Client: The target is YwnH, a putative bacterial phosphinothricin acetyltransferase: MYIRDAQITDLTAIVQIYNSTISDRMATADTTPVTVESRLPWLQNRDFRYRPVWVMETTEKETVGWLSFNHFYGRPAYHHTAEISIYVAENYRRCGIGSQFLEKAIADCPQLEIKILLGFIFAHNQPSLILFKNYGFQSWGLLPQVAELDNQEKDLEILGLKIK
The starting nanobody is: QVQLQESGGGLVQPGGSLRLSCAASGSPVSNLYLGWYRQAPGKQREQVATINPKGGTNYADSVKGRFTISRDNAKNTVYLQMNSLKPEDTAVYYCNAIEYGKGSVVEVSWGQGTQVTVSS

Backbone model:
């Protein structure tokens, strides 16, 4: 498996992986599936020099995970701050894909001109919280009960890492 | 601040071997998350191998069983032993160090790179 920049031809796999996490109620705040068409501008309008989308590809050319670097609020004062989101296909979880994504993301931050990484993770998503904390992220905030999933209120944890 | 200097690159025939070295200064390698990355012309930089302070390692699938990352704490140096080299291993190889400070702060350092060329 190896990490590369996403291409338009990856968008179907990106959307399929993302939509599979909606039913899990673990990773995404979306409650209905997104479409490939709705995500085309999201990928096309991105400046890959600074805020890429990455995919994890197997030797068999299967896309099994993706990571996005996203602007934090999009205001000028936050231009060195990025939020990262990681999505892994269900059958490939616990295969070290998330670790490989985080290792490369941290190493590449200087080239991407990123000084702060943020992760927005539901407090019940223990596997993701453990993964990020193993890479030096710490809780910088907790937003109690800001999400509702299946008539249950869920807390959002904000994990942060500073790159010197 | 950690500083890194790679050496050991060169021209080698397919099936050959090379050992890359990365000398570190500014912090003991035993305290660092260390890695080798590579970038081929026209391609993005990819992770090859990493070693954490406790000695745990991780490898890209394309190099598993062929490449070995190691370190020598007395020499403050990290190595990449590359066996069974293939033309697709041709790249500039970079050493990387991540030093975890207090709190949620890290410092990332890169070497300048060493060229590895695998051709018949």
């Amino acid at each position: 498996m190896y990490i590369r920049d996403a291409q338009i031809t990856d968008l179907t796999a990106i959307v399929q992986i993302y939509n599979s996490t909606i039913s899990d109620r673990m990773a995404t705040a979306d409650t209905t599936p997104v479409t490939v068409e709705s995500r085309l501008p999201w990928l096309q309008n991105r400046d890959f020099r600074y805020r890429p989308v990455w995919v994890m590809e197997t030797t068999e050319k299967e896309t099994v995970g993706w990571l996005s670097f996203n602007h934090f609020y999009g205001r000028p004062a936050y231009h060195h701050t990025a939020e990262i989101s990681i999505y892994v296909a269900e059958n490939y979880r616990r295969c070290g894909i998330g670790s490989q994504f985080l290792e490369k993301a941290i190493a590449d931050c200087p080239q991407l001109e990123i000084k702060i990484l943020l992760g927005f993770i539901f407090a019940h998503n223990q596997p993701s919280l453990i993964l990020f904390k193993n890479y030096g992220f710490q809780s910088w905030g907790l937003l109690p009960q800001v999400a509702e999933l299946d008539n249950q209120e869920k807390d959002l944890e904000i994990l942060g890492l500073k790159i010197k | 601040q950690v500083q890194l200097q790679e050496s050991g690159g060169g021209l080698v025939q397919p099936g050959g071997s090379l050992r890359l070295s990365c000398a570190a200064s500014g912090s003991p390698v035993s305290n660092l998350y260390l890695g080798w990355y590579r970038q081929a012309p026209g391609k993005q930089r990819e992770q090859v191998a990493t070693i954490n302070p406790k000695g745990g390692t991780n490898y890209a699938d394309s190099v598993k069983g062929r490449f070995t990352i190691s370190r020598d704490n007395a020499k403050n140096t990290v190595y990449l032993q590359m066996n069974s080299l293939k033309p697709e291993d041709t790249a500039v190889y970079y050493c990387n160090a991540i030093e975890y400070g207090k709190g949620s702060v890290v410092e990332v350092s890169w070497g300048q790179g060493t060229q590895v060329t695998v051709s018949s």
Where does it sit?

Consultant: Numbering each chain sequentially, the binder's CDR3 pairs backbones with the target strand at Lys162 and Lys164, while its framework meets the target helix around Glu103, Ala107 and Asp108. Every structure and outcome here is computed, a model's judgment of the interface rather than a measurement.

Client: Say we put V106A into the binder. Gain, loss or no real change?

Consultant: A predicted gain, so this becomes the parent sequence. Alanine gives up valine's contact with target Ile163 but keeps Leu161 and both backbone hydrogen bonds. Binder Tyr100 now reaches target Ile106, so a smaller residue may let the loop settle closer.

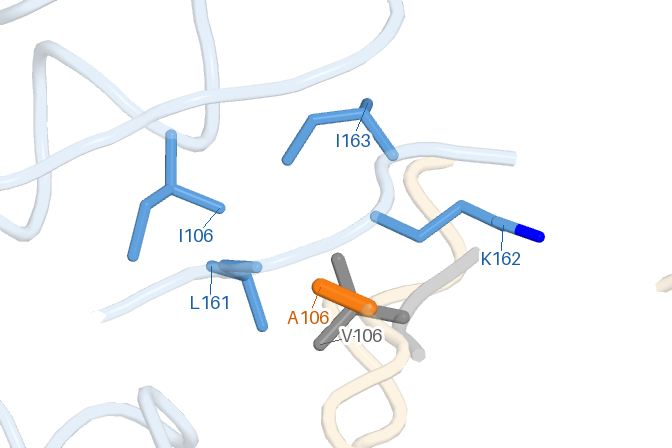
V106A near target Leu161, Lys162 and Ile163, with the old side chain gray, the new orange and the target blue. In every panel, a dashed line is a polar contact in that particular model; the text goes by what most predictions agree on, which may be fewer bonds.

Client: Does combining S104H and A106H reduce affinity?

Consultant: Yes, predicted affinity falls sharply, and the model cannot place the binder reliably. Both positions pair with the target strand, where bulky rings may not fit.

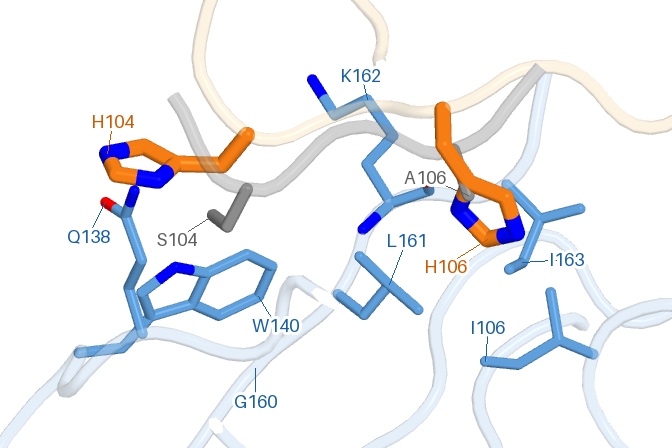
S104H and A106H laid onto the parent's pose, near target Trp140, Leu161 and Lys162.

Client: Does Y100F with S104G leave binding intact?

Consultant: Yes, predicted binding improves, and both carry forward. Phe100 keeps tyrosine's contacts with target Ile106, Tyr135 and Gly136 and adds Leu161, a largely nonpolar patch. Gly104 sheds serine's contacts with target Gln138 and Trp140 but retains the backbone bond to Lys162. Either replacement could be responsible.

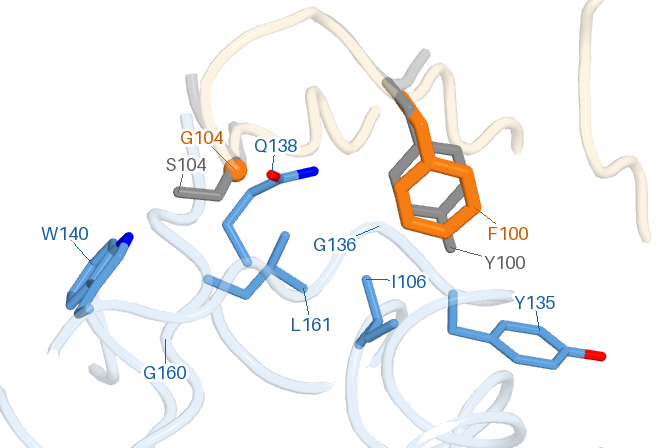
Y100F and S104G near target Ile106, Tyr135, Gln138 and Trp140.

Client: How does N96D compare with the parent sequence?

Consultant: It probably underperforms in the model. Both residues only graze target Ala107, so contacts don't explain it. Sheltering a charge from water may be costly.

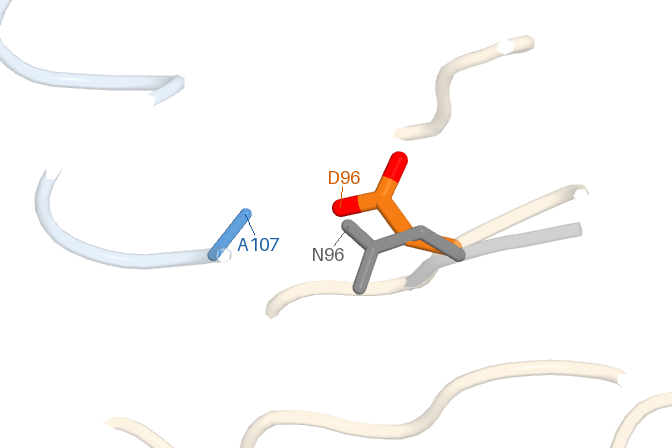
N96D beside target Ala107.

Client: Suppose we make Y33D. Gain, loss or neither?

Consultant: A large predicted loss, with no dependable placement of the binder. Tyr33 rests against target Tyr135. Aspartate removes that ring and may be repelled by target Glu103.

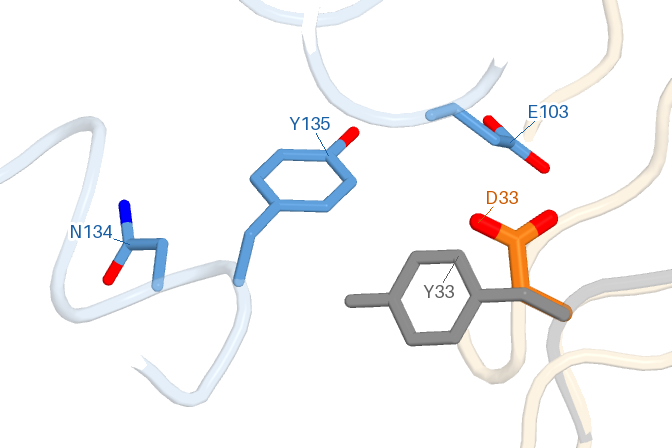
Y33D laid onto the parent's pose, near target Glu103 and Tyr135.

Client: Does Y33L with V105T reduce affinity?

Consultant: No, predicted affinity rises, and both join the parent sequence. Leu33 keeps target Tyr135 and adds Glu103, while Thr105 touches Lys164 as valine does. Binder Gln47 and Thr50 gain hydrogen bonds to target Glu103, and binder Tyr37 meets Ala107. The pair may seat the nanobody better against the helix.

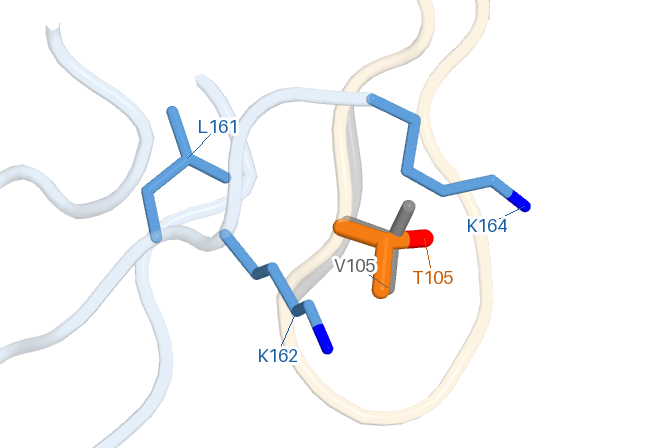
V105T near target Leu161, Lys162 and Lys164.

Client: Does binding survive G103N with V108N?

Consultant: No, the model expects it to suffer badly. Position 103 still just brushes target Gln138 and Trp140. Asn108 hydrogen-bonds to the backbone of target Ile106 and Ala107 but loses valine's nonpolar contact with Ile106 and backbone bond to Lys164, plausibly a poor trade.

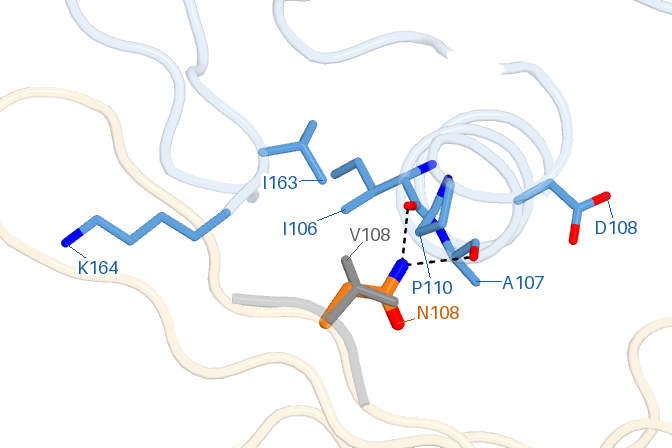
V108N near target Ile106, Ala107, Pro110 and Lys164.

Client: Evaluate L33I with G104K.

Consultant: The design is predicted to fall far short of the parent sequence. Ile33 keeps leucine's contacts. Lys104 touches target Gln138 but loses the backbone bond to Lys162, and binder Gln47 releases target Glu103. Disturbed strand pairing may contribute.

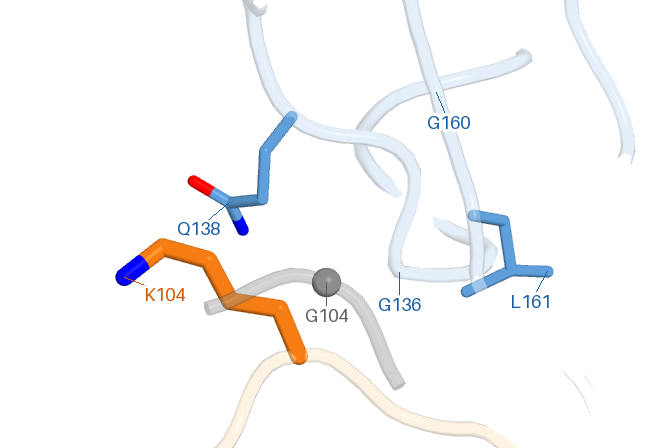
G104K near target Gln138, Gly160 and Leu161.

Client: What would Y59W do to binding?

Consultant: No real change is predicted, so the parent sequence stays. Tyrosine has no consistent target contact, and tryptophan only skims target Gln100.

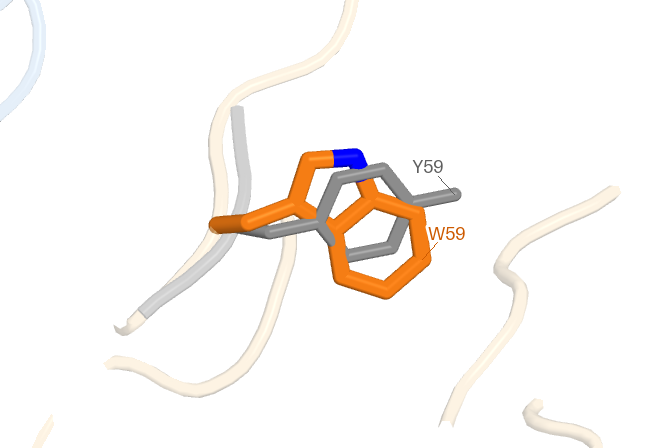
Y59W, with no target residue close enough to draw.

Client: Does G103L with T105Q lower affinity?

Consultant: Yes, modelled affinity seems to drop. Position 103 remains at the edge of target Gln138 and Trp140, and 105 still meets Lys164, so the contacts offer no explanation.

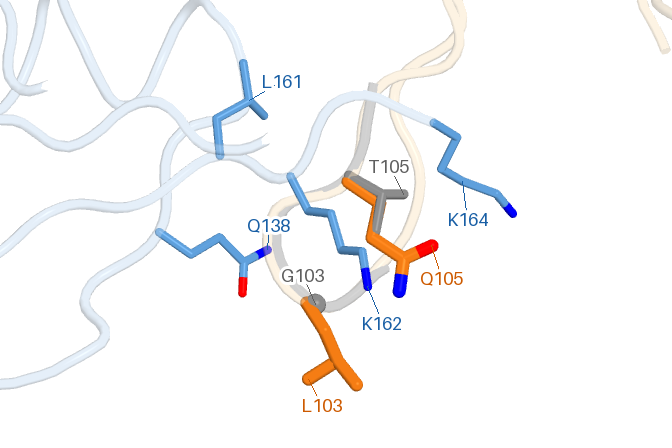
G103L and T105Q near target Gln138, Lys162 and Lys164.

Client: Does N31T leave binding intact?

Consultant: Yes, predicted binding is essentially untouched, and we keep Asn31. Neither residue steadily engages the target, although binder Val108 loses its backbone bond to target Lys164.

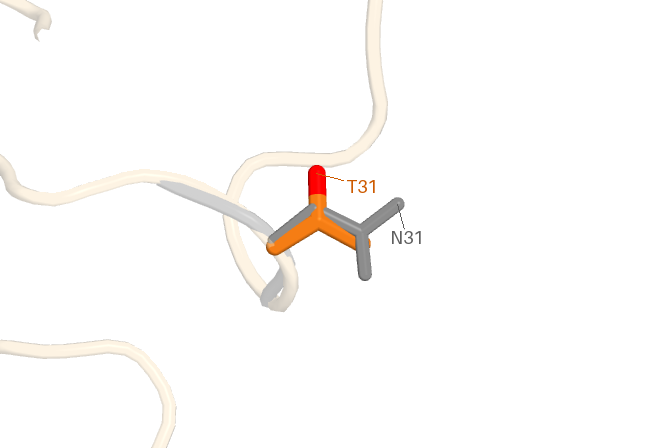
N31T, with no target residue close enough to draw.

Client: How does L33A with I98M measure up?

Consultant: It probably does far worse in the model. Ala33 loses target Glu103 and Tyr135. Met98 keeps isoleucine's contacts with target Ile106 and Ala107 and adds Glu103, but may not fill the space leucine leaves.

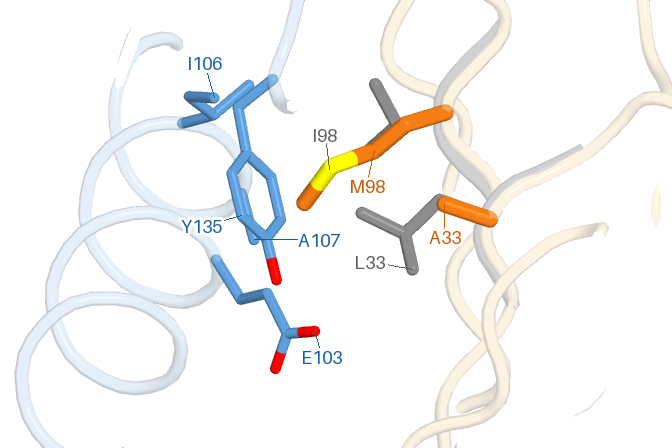
L33A and I98M near target Glu103, Ile106, Ala107 and Tyr135.

Client: Say we introduce G104E and A106L. Gain, loss or neither?

Consultant: A large computed loss, and the binder's position becomes uncertain. Glycine and alanine hold their backbones against target Lys162 and Lys164, and larger side chains may crowd that pairing.

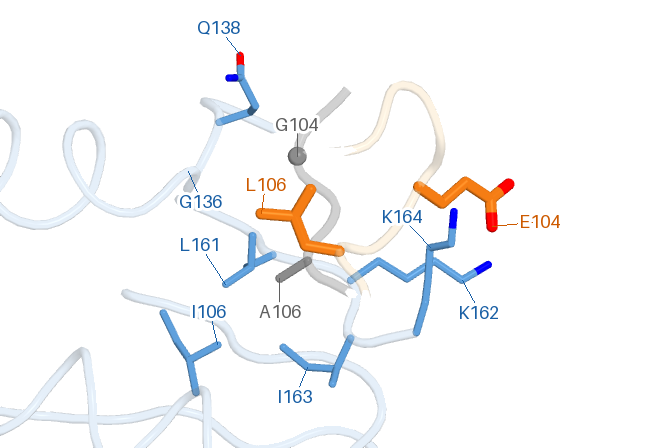
G104E and A106L laid onto the parent's pose, near target Gln138, Leu161 and Lys162.

Client: Does E107Y reduce affinity?

Consultant: No, predicted affinity seems steady, and the parent sequence stands. Both residues lie against target Lys164, suggesting the negative charge is dispensable.

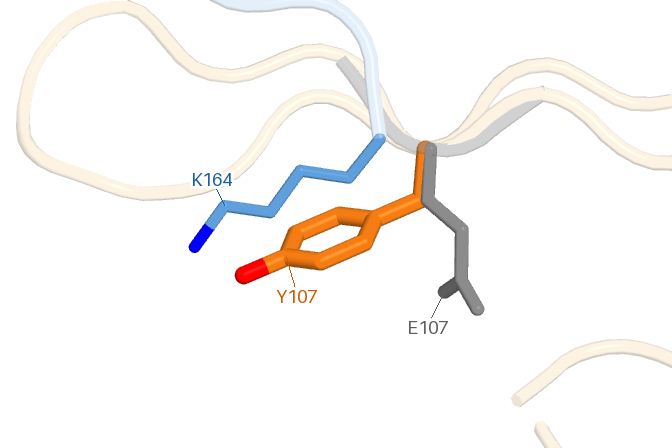
E107Y beside target Lys164.

Client: Is binding preserved with G104T?

Consultant: No, it is predicted to weaken. Threonine keeps the backbone bond to target Lys162, touches Gln138 and hydrogen-bonds to Trp140. Extra contacts don't ensure improvement, and the loop may favor a shape that glycine adopts more easily.

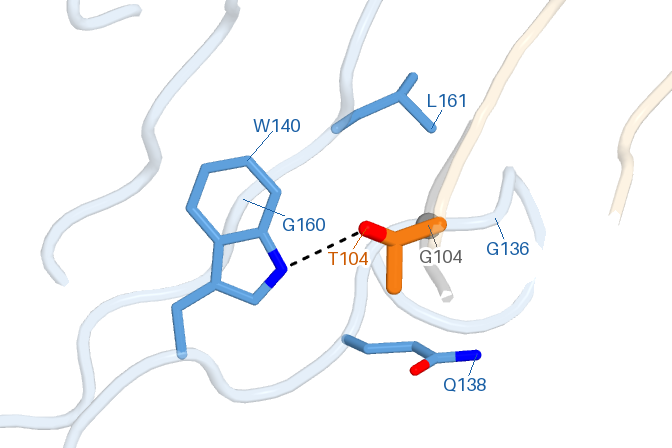
G104T near target Gln138, Trp140 and Leu161.

Client: Evaluate G104R against the parent sequence.

Consultant: It is predicted to underperform by a wide margin. Arginine also keeps the backbone bond and reaches target Gln138 and Trp140, but binder Tyr37 leaves target Ala107. Its bulk may shift the binder.

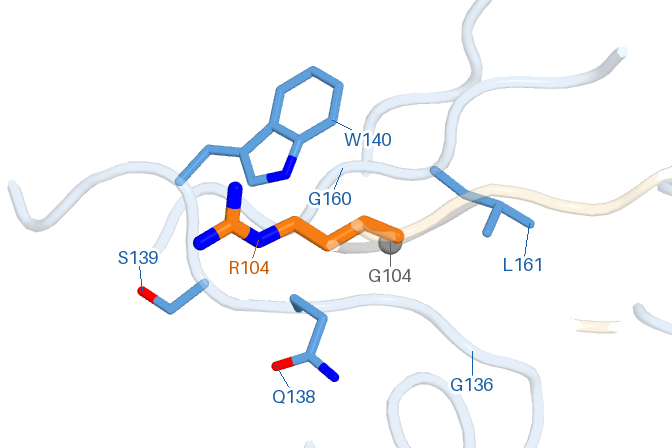
G104R near target Gln138, Ser139 and Trp140.

Client: Suppose we pair N58K with G104L. Gain, loss or neither?

Consultant: A predicted loss. Lys58 trades asparagine's contact with target Gln100 and hydrogen bond to Glu103 for a salt bridge to Glu103. Leu104 keeps the backbone bond and leans on target Trp140 and Lys162. Losing glycine may be the cost, leaving the salt bridge's value unknown.

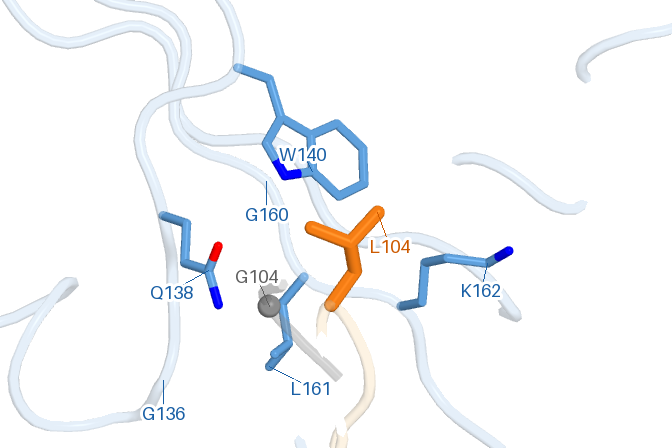
G104L near target Gln138, Trp140 and Lys162.

Client: Does G104T with T105Y reduce affinity?

Consultant: Yes, predicted affinity drops steeply. Thr104 touches target Gln138 and Trp140, now without hydrogen-bonding to Trp140, and Tyr105 adds Lys162 to its Lys164 contact. G104T alone costs less, so tyrosine probably adds a penalty.

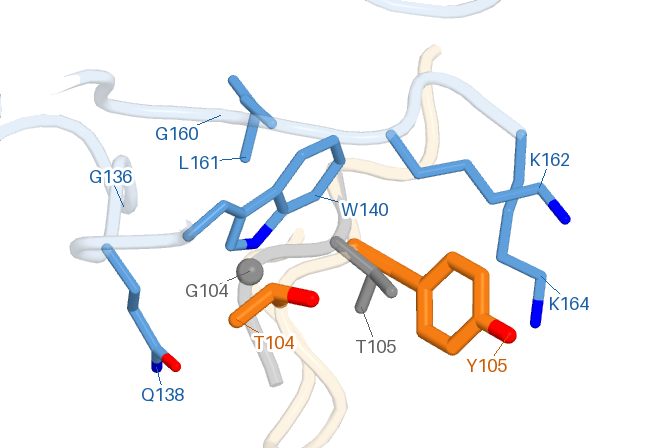
G104T and T105Y near target Gln138, Trp140, Lys162 and Lys164.

Client: Which design is best overall?

Consultant: The one carrying Y33L, Y100F, S104G, V105T and V106A. It is predicted to bind far better than the start, with a confidently modelled interface.
Its sequence is: QVQLQESGGGLVQPGGSLRLSCAASGSPVSNLLLGWYRQAPGKQREQVATINPKGGTNYADSVKGRFTISRDNAKNTVYLQMNSLKPEDTAVYYCNAIEFGKGGTAEVSWGQGTQVTVSS

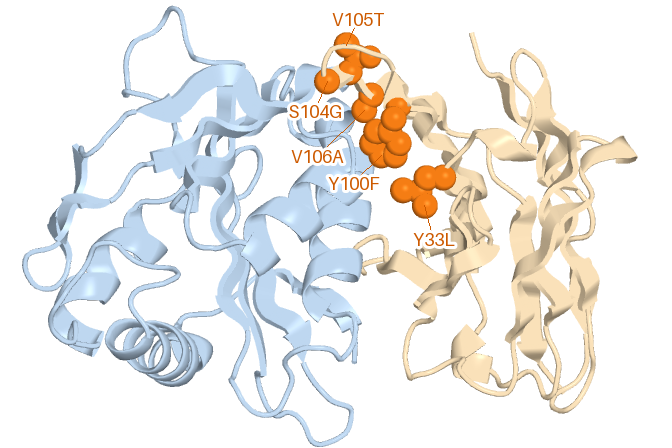
The final complex, with the target pale blue, the binder pale orange and the changed side chains as orange spheres.

Client: What does this target want from a binder?

Consultant: The predictions favor a slim CDR3 paired with the backbone of target Lys162 and Lys164, using glycine at binder position 104, a small residue such as threonine at 105 and alanine at 106. They favor nonpolar side chains on the neighboring surface: binder Leu33 and Phe100 against target Tyr135, and binder Ile98 and Val108 against target Ile106 and Ala107, with binder Tyr37 and Trp110 also covering Ala107.

Polar contacts complete the modelled interface, though most are untested individually. Binder Gln47, Thr50 and Asn58 hydrogen-bond to target Glu103, binder Arg45 forms a salt bridge with target Asp108, and binder Gln44 and Asp61 reach target Asp5 and Met1.

Binder positions 31, 59 and 107 appear tolerant. The predictions argue against aspartate at 33 or 96 and against enlarging 104. On evidence from paired replacements only, they also disfavor alanine at 33, bulk at 103, 105 or 106, and asparagine at 108.